Engineer: The target is Enhancer of rudimentary homolog from Batrachochytrium dendrobatidis.

Target sequence: MERQTRSWVEQGMKGTLKKDQHTILLLQAETTQRVWADFSTVEQAMEELISYFEHSLKEKAPNKLTLKYQIADFNRYIDTTPDIGCLVFDHETKSYVPHDKTWIKKQVFTMLRGIVVNK

Starting minibinder sequence: DIEALRRAIQRALDNNATAKELERLIRQLEEEVDKIDDSEARERARQSVQSIRTQAEQWVANGRSPEEKKFIMFRLDRLVDYVKAQFEKQ

A model of the two together, with the target as the first chain:
């Protein structure tokens, strides 16, 4: 367990670009086990989370050829999911800063740049 | 033959593979990722392979939870699509 934490700090310290903030996405979609994935940037982590949400929508409507949703649908998904959070490496403090659902919704809103998504 | 690897890993997960069997397949996935020409894309894909490796190890250690398996397959599908897109640009 402490070996994993040390490995994450070492990974975060390797970033050399301004956008290299090593990000760990933590997800508990059901009441069972927590899963995680790590990314070189916050943007990549949010892209994966958006794709995971979109995947869940496609599972609910497998016969639809296109995917349409509003940012409110994503926000509801986040709010009703048992647990979601991020750990983002901060180069100034050389440590991971935890972020909650509210912060995540803000990042995704900024990335989507709109209220309605058509895919 | 990245698509064949996707199917082999899916079958391995569905058949409750051992950690050793999964590592063998993940090493093959890593070999395919190493063929990506663009260094930034290759590094991004390598990080995803390493994340999947860790998740597969945890899946075995945690008793092969269906939810963890589903997440691994989702991550794998995303990685395979990414790698295929890189190969098409080359």

Analyst: All structures and binding effects here are predicted by computation, not measured in a laboratory.

Engineer: What does changing the binder's glutamate 67 to arginine, in helix 4, do?

Analyst: It is predicted to weaken binding sharply. Glu67 hydrogen-bonds to the target's Thr32 but lies near the like-charged Glu30, so a positive charge might seem suitable. Yet the mutant has no reliable placement on the target, and the starting design remains the baseline.

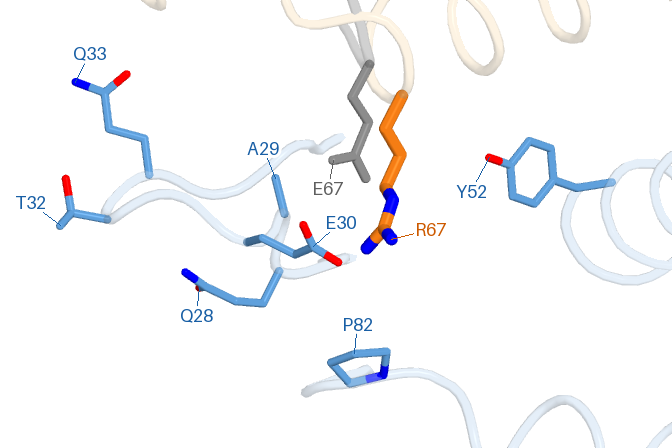
Glutamate 67 to arginine near the target's Glu30 and Thr32, with the old side chain gray, the new one orange and target residues blue. In every panel, a dashed line is a polar contact in that particular model; the text follows the consensus of the predictions, so the two can differ.

Engineer: And arginine 75 to glutamate, on the same helix?

Analyst: Predicted affinity is far lower. Arg75 rests against the target's Phe39 and forms a salt bridge with Glu48. Reversing the charge probably turns attraction into repulsion, though the mutant's position is too uncertain to show it.

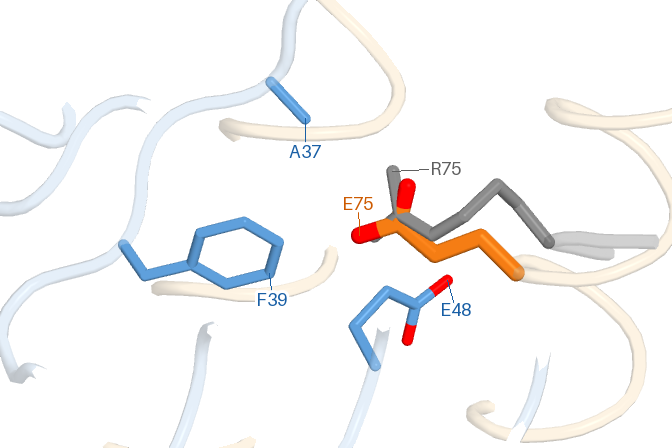
Arginine 75 to glutamate beside the target's Ala37, Phe39 and Glu48.

Engineer: What about threonine 54 to arginine, in helix 3?

Analyst: Predicted binding is stronger. Thr54 lies against the target's Trp36, whereas arginine reaches Gln11 for a hydrogen bond and Asp38 for a salt bridge. Its length and charge seem to suit this acidic spot. Binder Gln55 also gains contact with target Ala37, while binder Arg44 and Glu68 lose some packing. This mutant becomes the baseline.

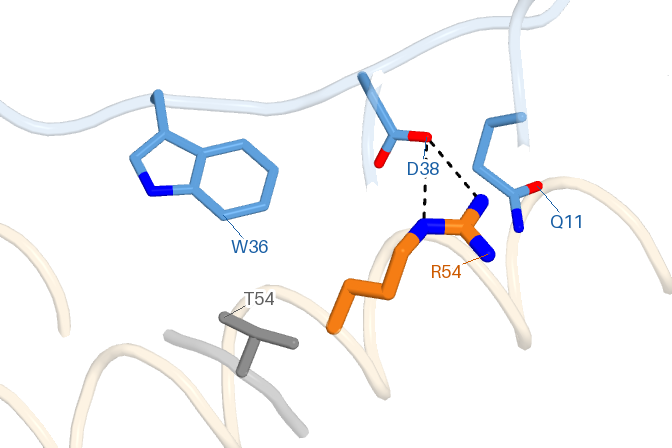
Threonine 54 to arginine with the target's Gln11, Trp36 and Asp38.

Engineer: Alanine 61 to glutamine, further along helix 3?

Analyst: Predicted affinity is essentially unchanged. Neither side chain makes lasting contact with the target, and the baseline keeps alanine.

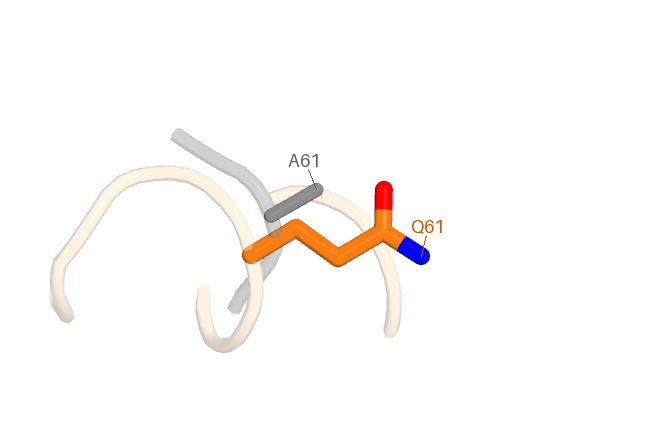
Alanine 61 to glutamine, with no target residue close enough to draw.

Engineer: How does arginine 75 to leucine fare?

Analyst: The predicted effect is strongly negative, with no dependable binding arrangement. Arg75 contacts the target's Ala37, Phe39 and Glu48. Leucine is hydrophobic but offers Glu48 no polar partner, which may be what this position needs.

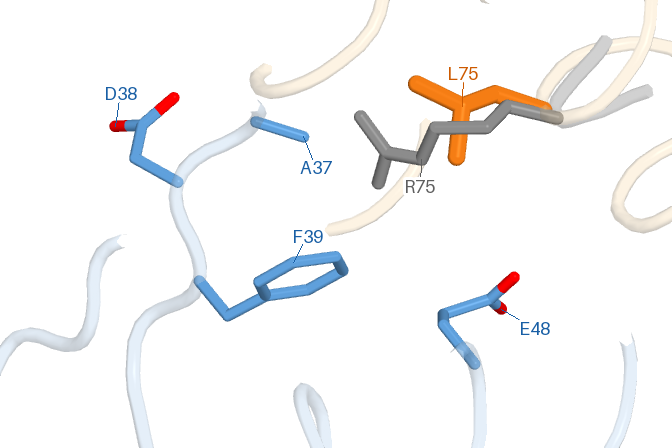
Arginine 75 to leucine near the target's Ala37, Phe39 and Glu48.

Engineer: And the binder's glutamine 55 to valine, in helix 3?

Analyst: Predicted binding is much weaker. Gln55 hydrogen-bonds to the backbone of target Trp36 and lies against Ala37. Valine, short and nonpolar, only grazes Trp36. Binder Arg54 and Gln58 pick up contacts with Trp36, apparently without making up the loss, and Arg75 loses touch with Ala37.

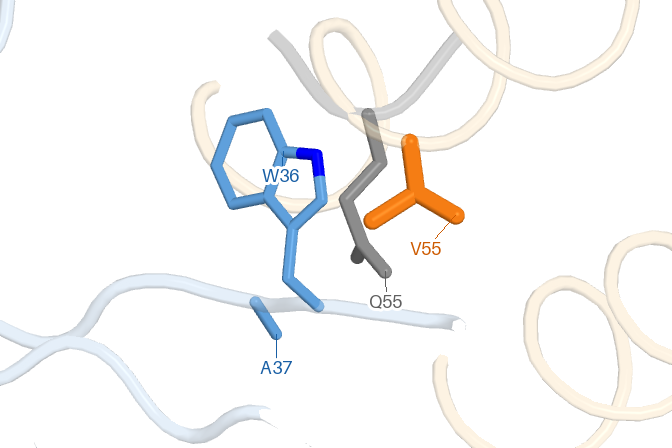
Glutamine 55 to valine beside the target's Trp36 and Ala37.

Engineer: Take glutamate 67 to tyrosine, phenylalanine 74 to isoleucine and arginine 78 to tryptophan together, all in helix 4.

Analyst: Predicted affinity falls steeply. Tyr67 trades the bond to target Thr32 for one to the Ala29 backbone and spreads over Glu30 and Gln33 through Val35. Ile74 keeps the target's Ser51, Tyr52 and His55 but loses Glu48. Trp78 gives up the salt bridge to Glu48 and hardly reaches the target. The binder shifts, and its Ser51 and Gln55 lose hydrogen bonds. No single replacement can be blamed.

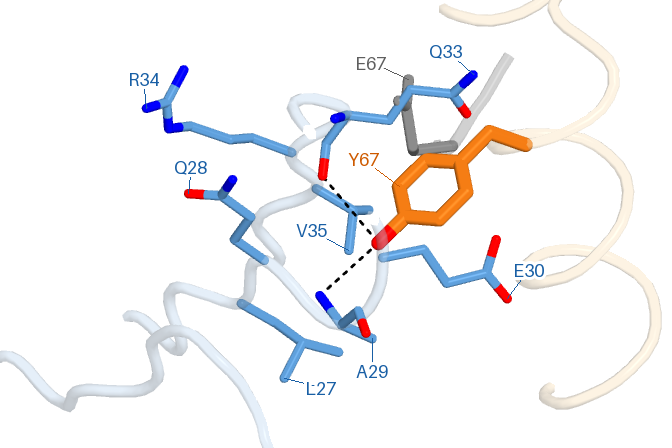
Glutamate 67 to tyrosine near the target's Ala29, Glu30, Gln33 and Val35.

Engineer: What about the binder's serine 51 to alanine, phenylalanine 71 to tyrosine and arginine 78 to glutamate?

Analyst: They are predicted to weaken binding greatly, leaving the placement unresolved. In helix 3, Ala51 cannot make serine's side-chain hydrogen bonds to target Asp38. In helix 4, Tyr71 brings a hydroxyl to the largely hydrophobic patch of target Val35, Ala37 and Tyr52, and Glu78 puts an acid where arginine pairs with Glu48. Any of these could contribute.

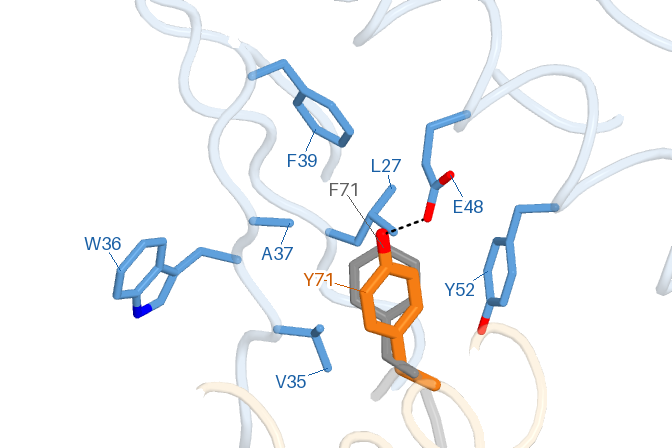
Phenylalanine 71 to tyrosine among the target's Leu27, Val35, Ala37 and Tyr52.

Engineer: Glutamine 58 to phenylalanine, glutamate 68 to leucine and phenylalanine 74 to tyrosine?

Analyst: The predicted effect is about neutral. Position 58, in helix 3, still leans on target Trp36, and position 68, in helix 4, on Val35. Tyr74 adds hydrogen bonds to the backbone of target Ser51 and Tyr52 but loses Glu48. Greater hydrophobicity at 58 and 68 brings no net gain in this combination, so the baseline stays.

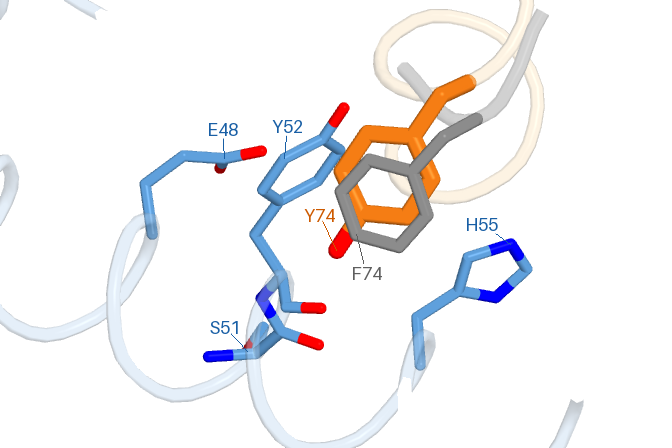
Phenylalanine 74 to tyrosine beside the target's Glu48, Ser51, Tyr52 and His55.

Engineer: How about the binder's arginine 44 to lysine, serine 51 to arginine and glutamate 67 to lysine?

Analyst: Predicted affinity is much lower, and no trustworthy complex emerges. Lysine keeps the charge with which Arg44, in helix 3, pairs with target Glu47, but has less reach. Arg51 may crowd Asp38, and Lys67 may lose the bond to Thr32. Their separate effects are unknown.

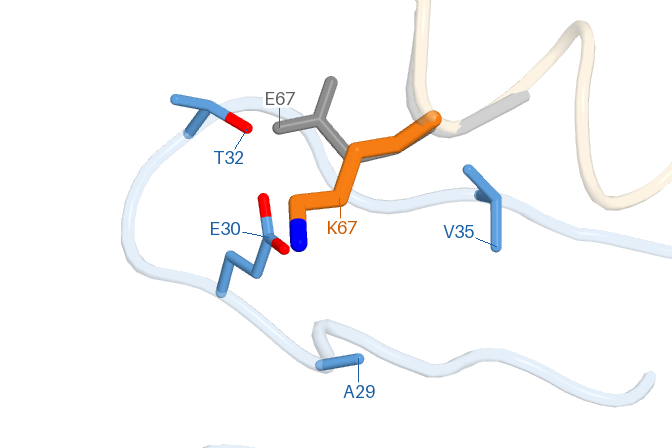
Glutamate 67 to lysine, laid onto the earlier design's pose, near the target's Glu30 and Thr32.

Engineer: And glutamate 67 to arginine with lysine 70 to glycine and phenylalanine 71 to leucine?

Analyst: The predicted effect is heavily negative, with the binder's position uncertain. Arg67 is already unfavorable alone in the starting design. Lys70 only brushes target Glu59, but glycine could loosen helix 4, and leucine offers the target's Val35, Ala37 and Tyr52 less surface than phenylalanine.

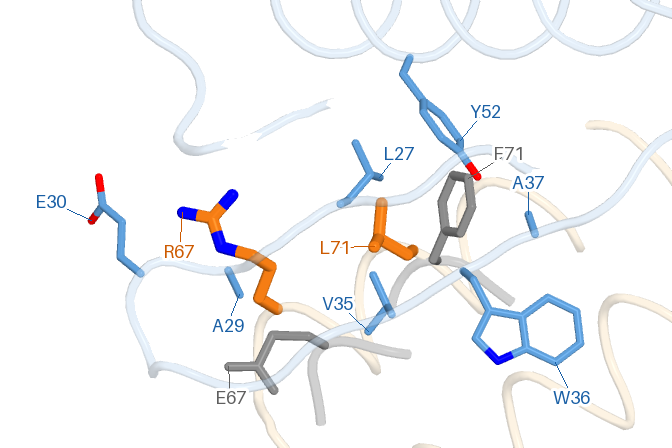
Phenylalanine 71 to leucine and glutamate 67 to arginine near the target's Glu30, Val35 and Tyr52.

Engineer: What happens with phenylalanine 71 to tryptophan, phenylalanine 74 to isoleucine and arginine 75 to serine?

Analyst: Predicted affinity is higher, and this mutant becomes the baseline. Trp71 keeps the target's Val35 and Tyr52 and exchanges Ala37 for Leu27 and Ala29, so the larger ring may fill this patch better. Ile74 retains target Ser51, Tyr52 and His55. Ser75 loses arginine's packing and salt bridge but hydrogen-bonds to Glu48, which leucine could not do. In helix 3, Arg44, Arg54 and Gln58 gain packing, while Ser51 and Gln55 each lose a hydrogen bond. The credit belongs to the combination.

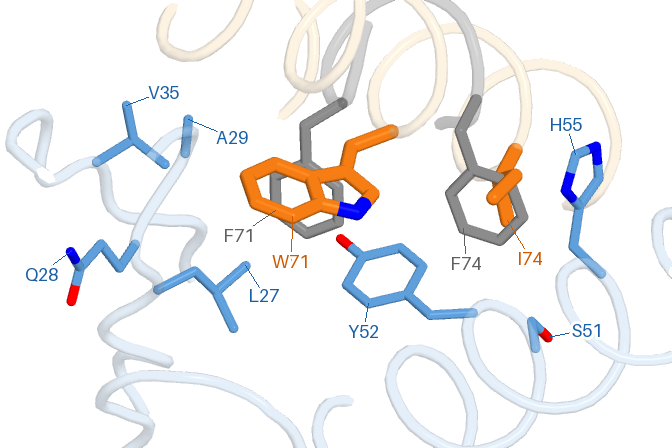
Phenylalanine 71 to tryptophan and phenylalanine 74 to isoleucine with the target's Leu27, Val35, Tyr52 and His55.

Engineer: From there, arginine 54 to histidine, glutamine 55 to glutamate and arginine 78 to glutamate?

Analyst: Predicted binding is far weaker, without a settled arrangement. In the baseline, Arg54 pairs with target Asp38, Gln55 contacts Ala37, and Arg78 bridges to Glu47 and Glu48. Removing positive charges and adding acids probably suits this acidic surface poorly.

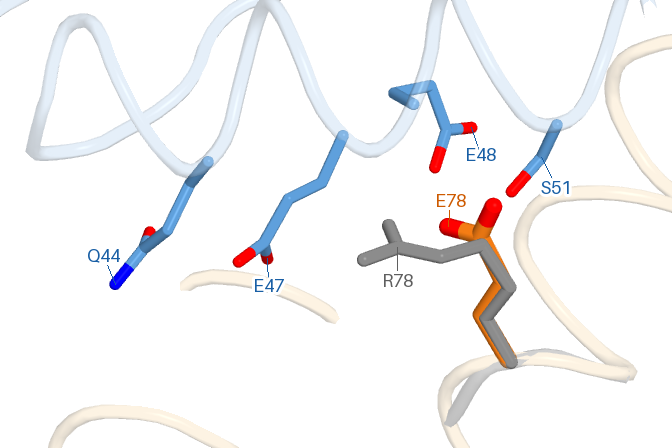
Arginine 78 to glutamate, laid onto the earlier design's pose, near the target's Glu47 and Glu48.

Engineer: What about glutamate 40 to glutamine, arginine 54 to methionine and arginine 78 to glutamine?

Analyst: These are predicted to weaken binding substantially, again with no reliable placement. Glu40, in helix 3, merely skims target Leu17. The likelier cost is losing the salt bridges of both arginines, which neutral side chains cannot make.

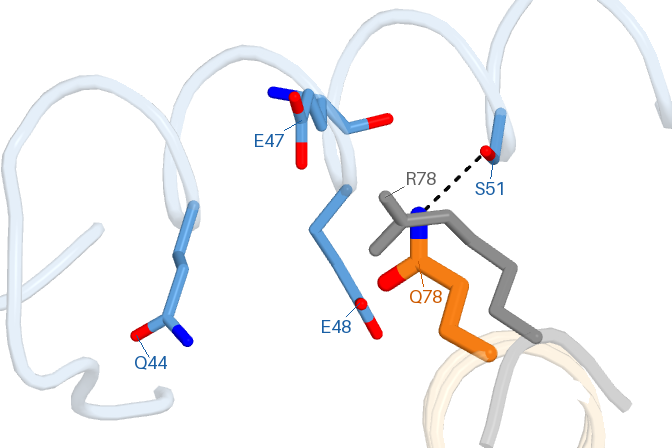
Arginine 78 to glutamine beside the target's Gln44, Glu47 and Glu48.

Engineer: Arginine 44 to threonine, asparagine 62 to tyrosine and serine 65 to histidine?

Analyst: Predicted affinity drops a long way, and the complex is poorly defined. Threonine cannot replace Arg44's salt bridge to target Glu47. Asn62, in helix 3, rests against target Gln33, and Ser65, in the following loop, hydrogen-bonds to Glu30. Rings may be too bulky there, but the causes cannot be separated.

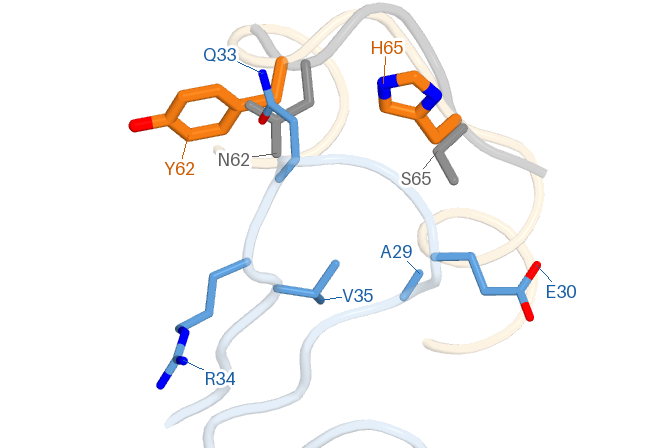
Asparagine 62 to tyrosine and serine 65 to histidine near the target's Glu30 and Gln33.

Engineer: And glutamate 57 to alanine alone, in helix 3?

Analyst: The predicted effect is markedly negative. Neither residue holds a steady target contact, although neighboring Gln58 loses its contact with target Val35. The contacts do not explain so large a drop.

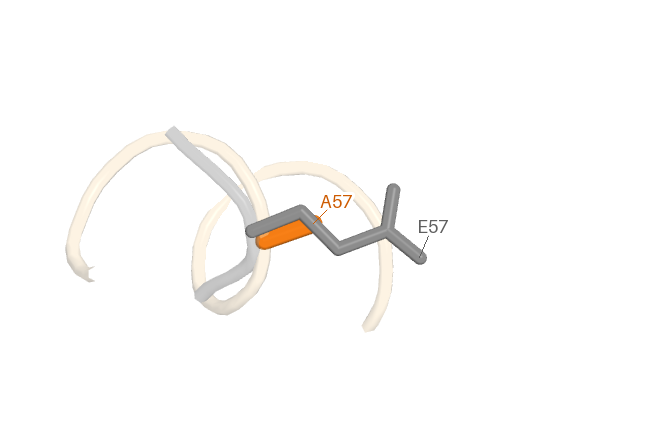
Glutamate 57 to alanine, with no target residue near enough to show.

Engineer: How do arginine 54 to leucine, glutamate 67 to alanine and isoleucine 74 to valine fare?

Analyst: Predicted binding is much weaker, and where the binder sits is unclear. Leu54 cannot pair with target Asp38, and Val74 offers less bulk to target Ser51, Tyr52 and His55. Glu67 now only grazes Ala29 and Glu30, so alanine's part is hard to judge.

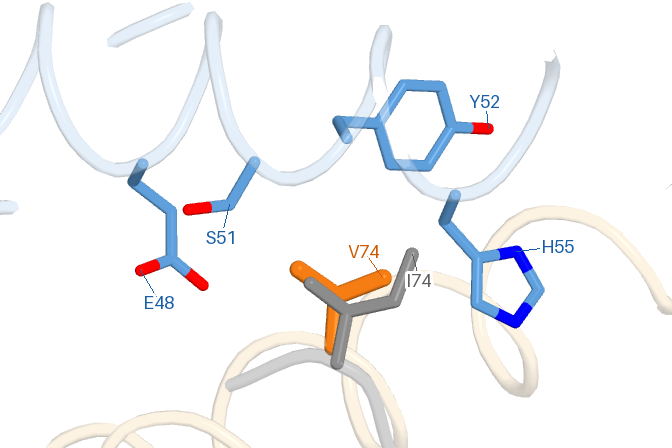
Isoleucine 74 to valine beside the target's Ser51, Tyr52 and His55.

Engineer: What about glutamate 67 to phenylalanine by itself?

Analyst: Predicted affinity is far lower. The ring settles against the target's Ala29 and Val35, but binder Trp71 loses Ala29, and Lys70 loses its packing against Glu59. Phe67 may compete with Trp71 for the same patch.

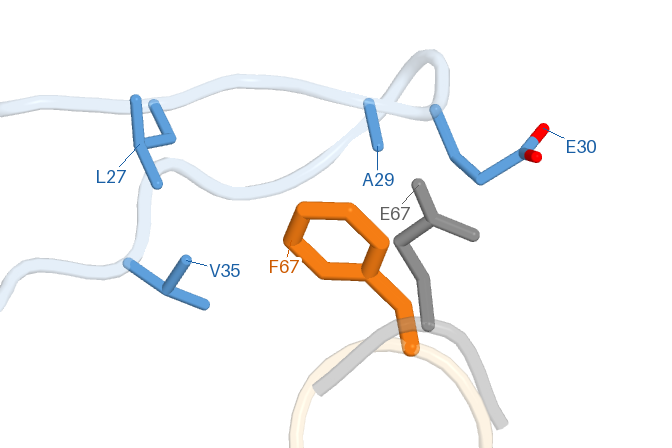
Glutamate 67 to phenylalanine near the target's Leu27, Ala29, Glu30 and Val35.

Engineer: And glutamate 40 to isoleucine, proline 66 to arginine and arginine 78 to glutamine?

Analyst: The predicted effect is strongly negative, with no credible placement. Glu40 and Pro66 have only glancing contacts, with target Leu17 and Glu30 respectively, though proline may help start helix 4. Losing Arg78's salt bridges to Glu47 and Glu48 is a plausible cause, but is not isolated.

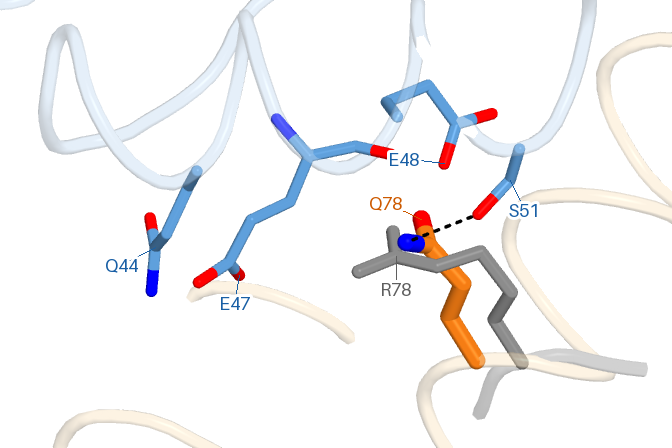
Arginine 78 to glutamine facing the target's Glu47, Glu48 and Ser51.

Engineer: Which design comes out best overall?

Analyst: The one carrying threonine 54 to arginine, phenylalanine 71 to tryptophan, phenylalanine 74 to isoleucine and arginine 75 to serine. Its predicted binding is far stronger than the starting design's, and its interface is modelled with confidence.

Final sequence: DIEALRRAIQRALDNNATAKELERLIRQLEEEVDKIDDSEARERARQSVQSIRRQAEQWVANGRSPEEKKWIMISLDRLVDYVKAQFEKQ

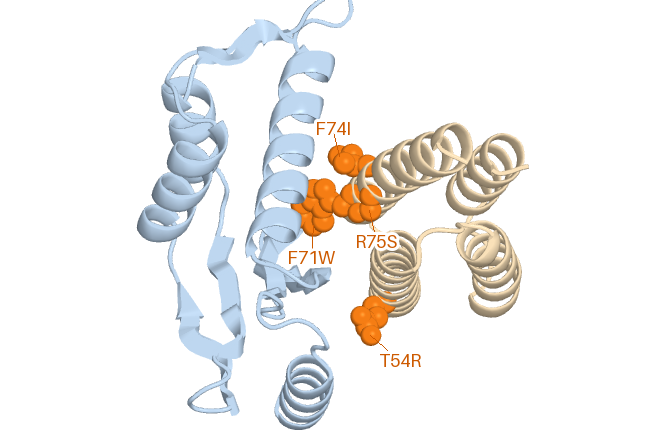
The whole final complex, with the target pale blue, the binder pale orange and the changed side chains as orange spheres.

Engineer: So what does this target want from a binder?

Analyst: The predictions favor a hydrophobic center flanked by charged and polar contacts from helices 3 and 4. At the center, a large aromatic at binder position 71 covers the target's Leu27, Ala29, Val35 and Tyr52, and a sizeable hydrophobic residue at 74 meets Tyr52 and His55.

Around it, they favor arginine at 54 for target Asp38, and positive residues at 44 and 78 for Glu47 and Glu48 and at 70 for Glu59, although only 54 is changed on its own. Position 75 seems to need a hydrogen-bond donor for Glu48. Binder Ser51, Gln55 and Gln58 suit the target strand from Val35 to Asp38, and Ser65 supplies a hydrogen bond to Glu30.

The predictions argue against glutamate or leucine at 75, valine at 55, and combinations that remove Arg54 or Arg78. They also favor keeping Glu57 and Glu67 despite their scant contacts: neither reversing the charge at 67 nor adding an aromatic ring there improves predicted binding.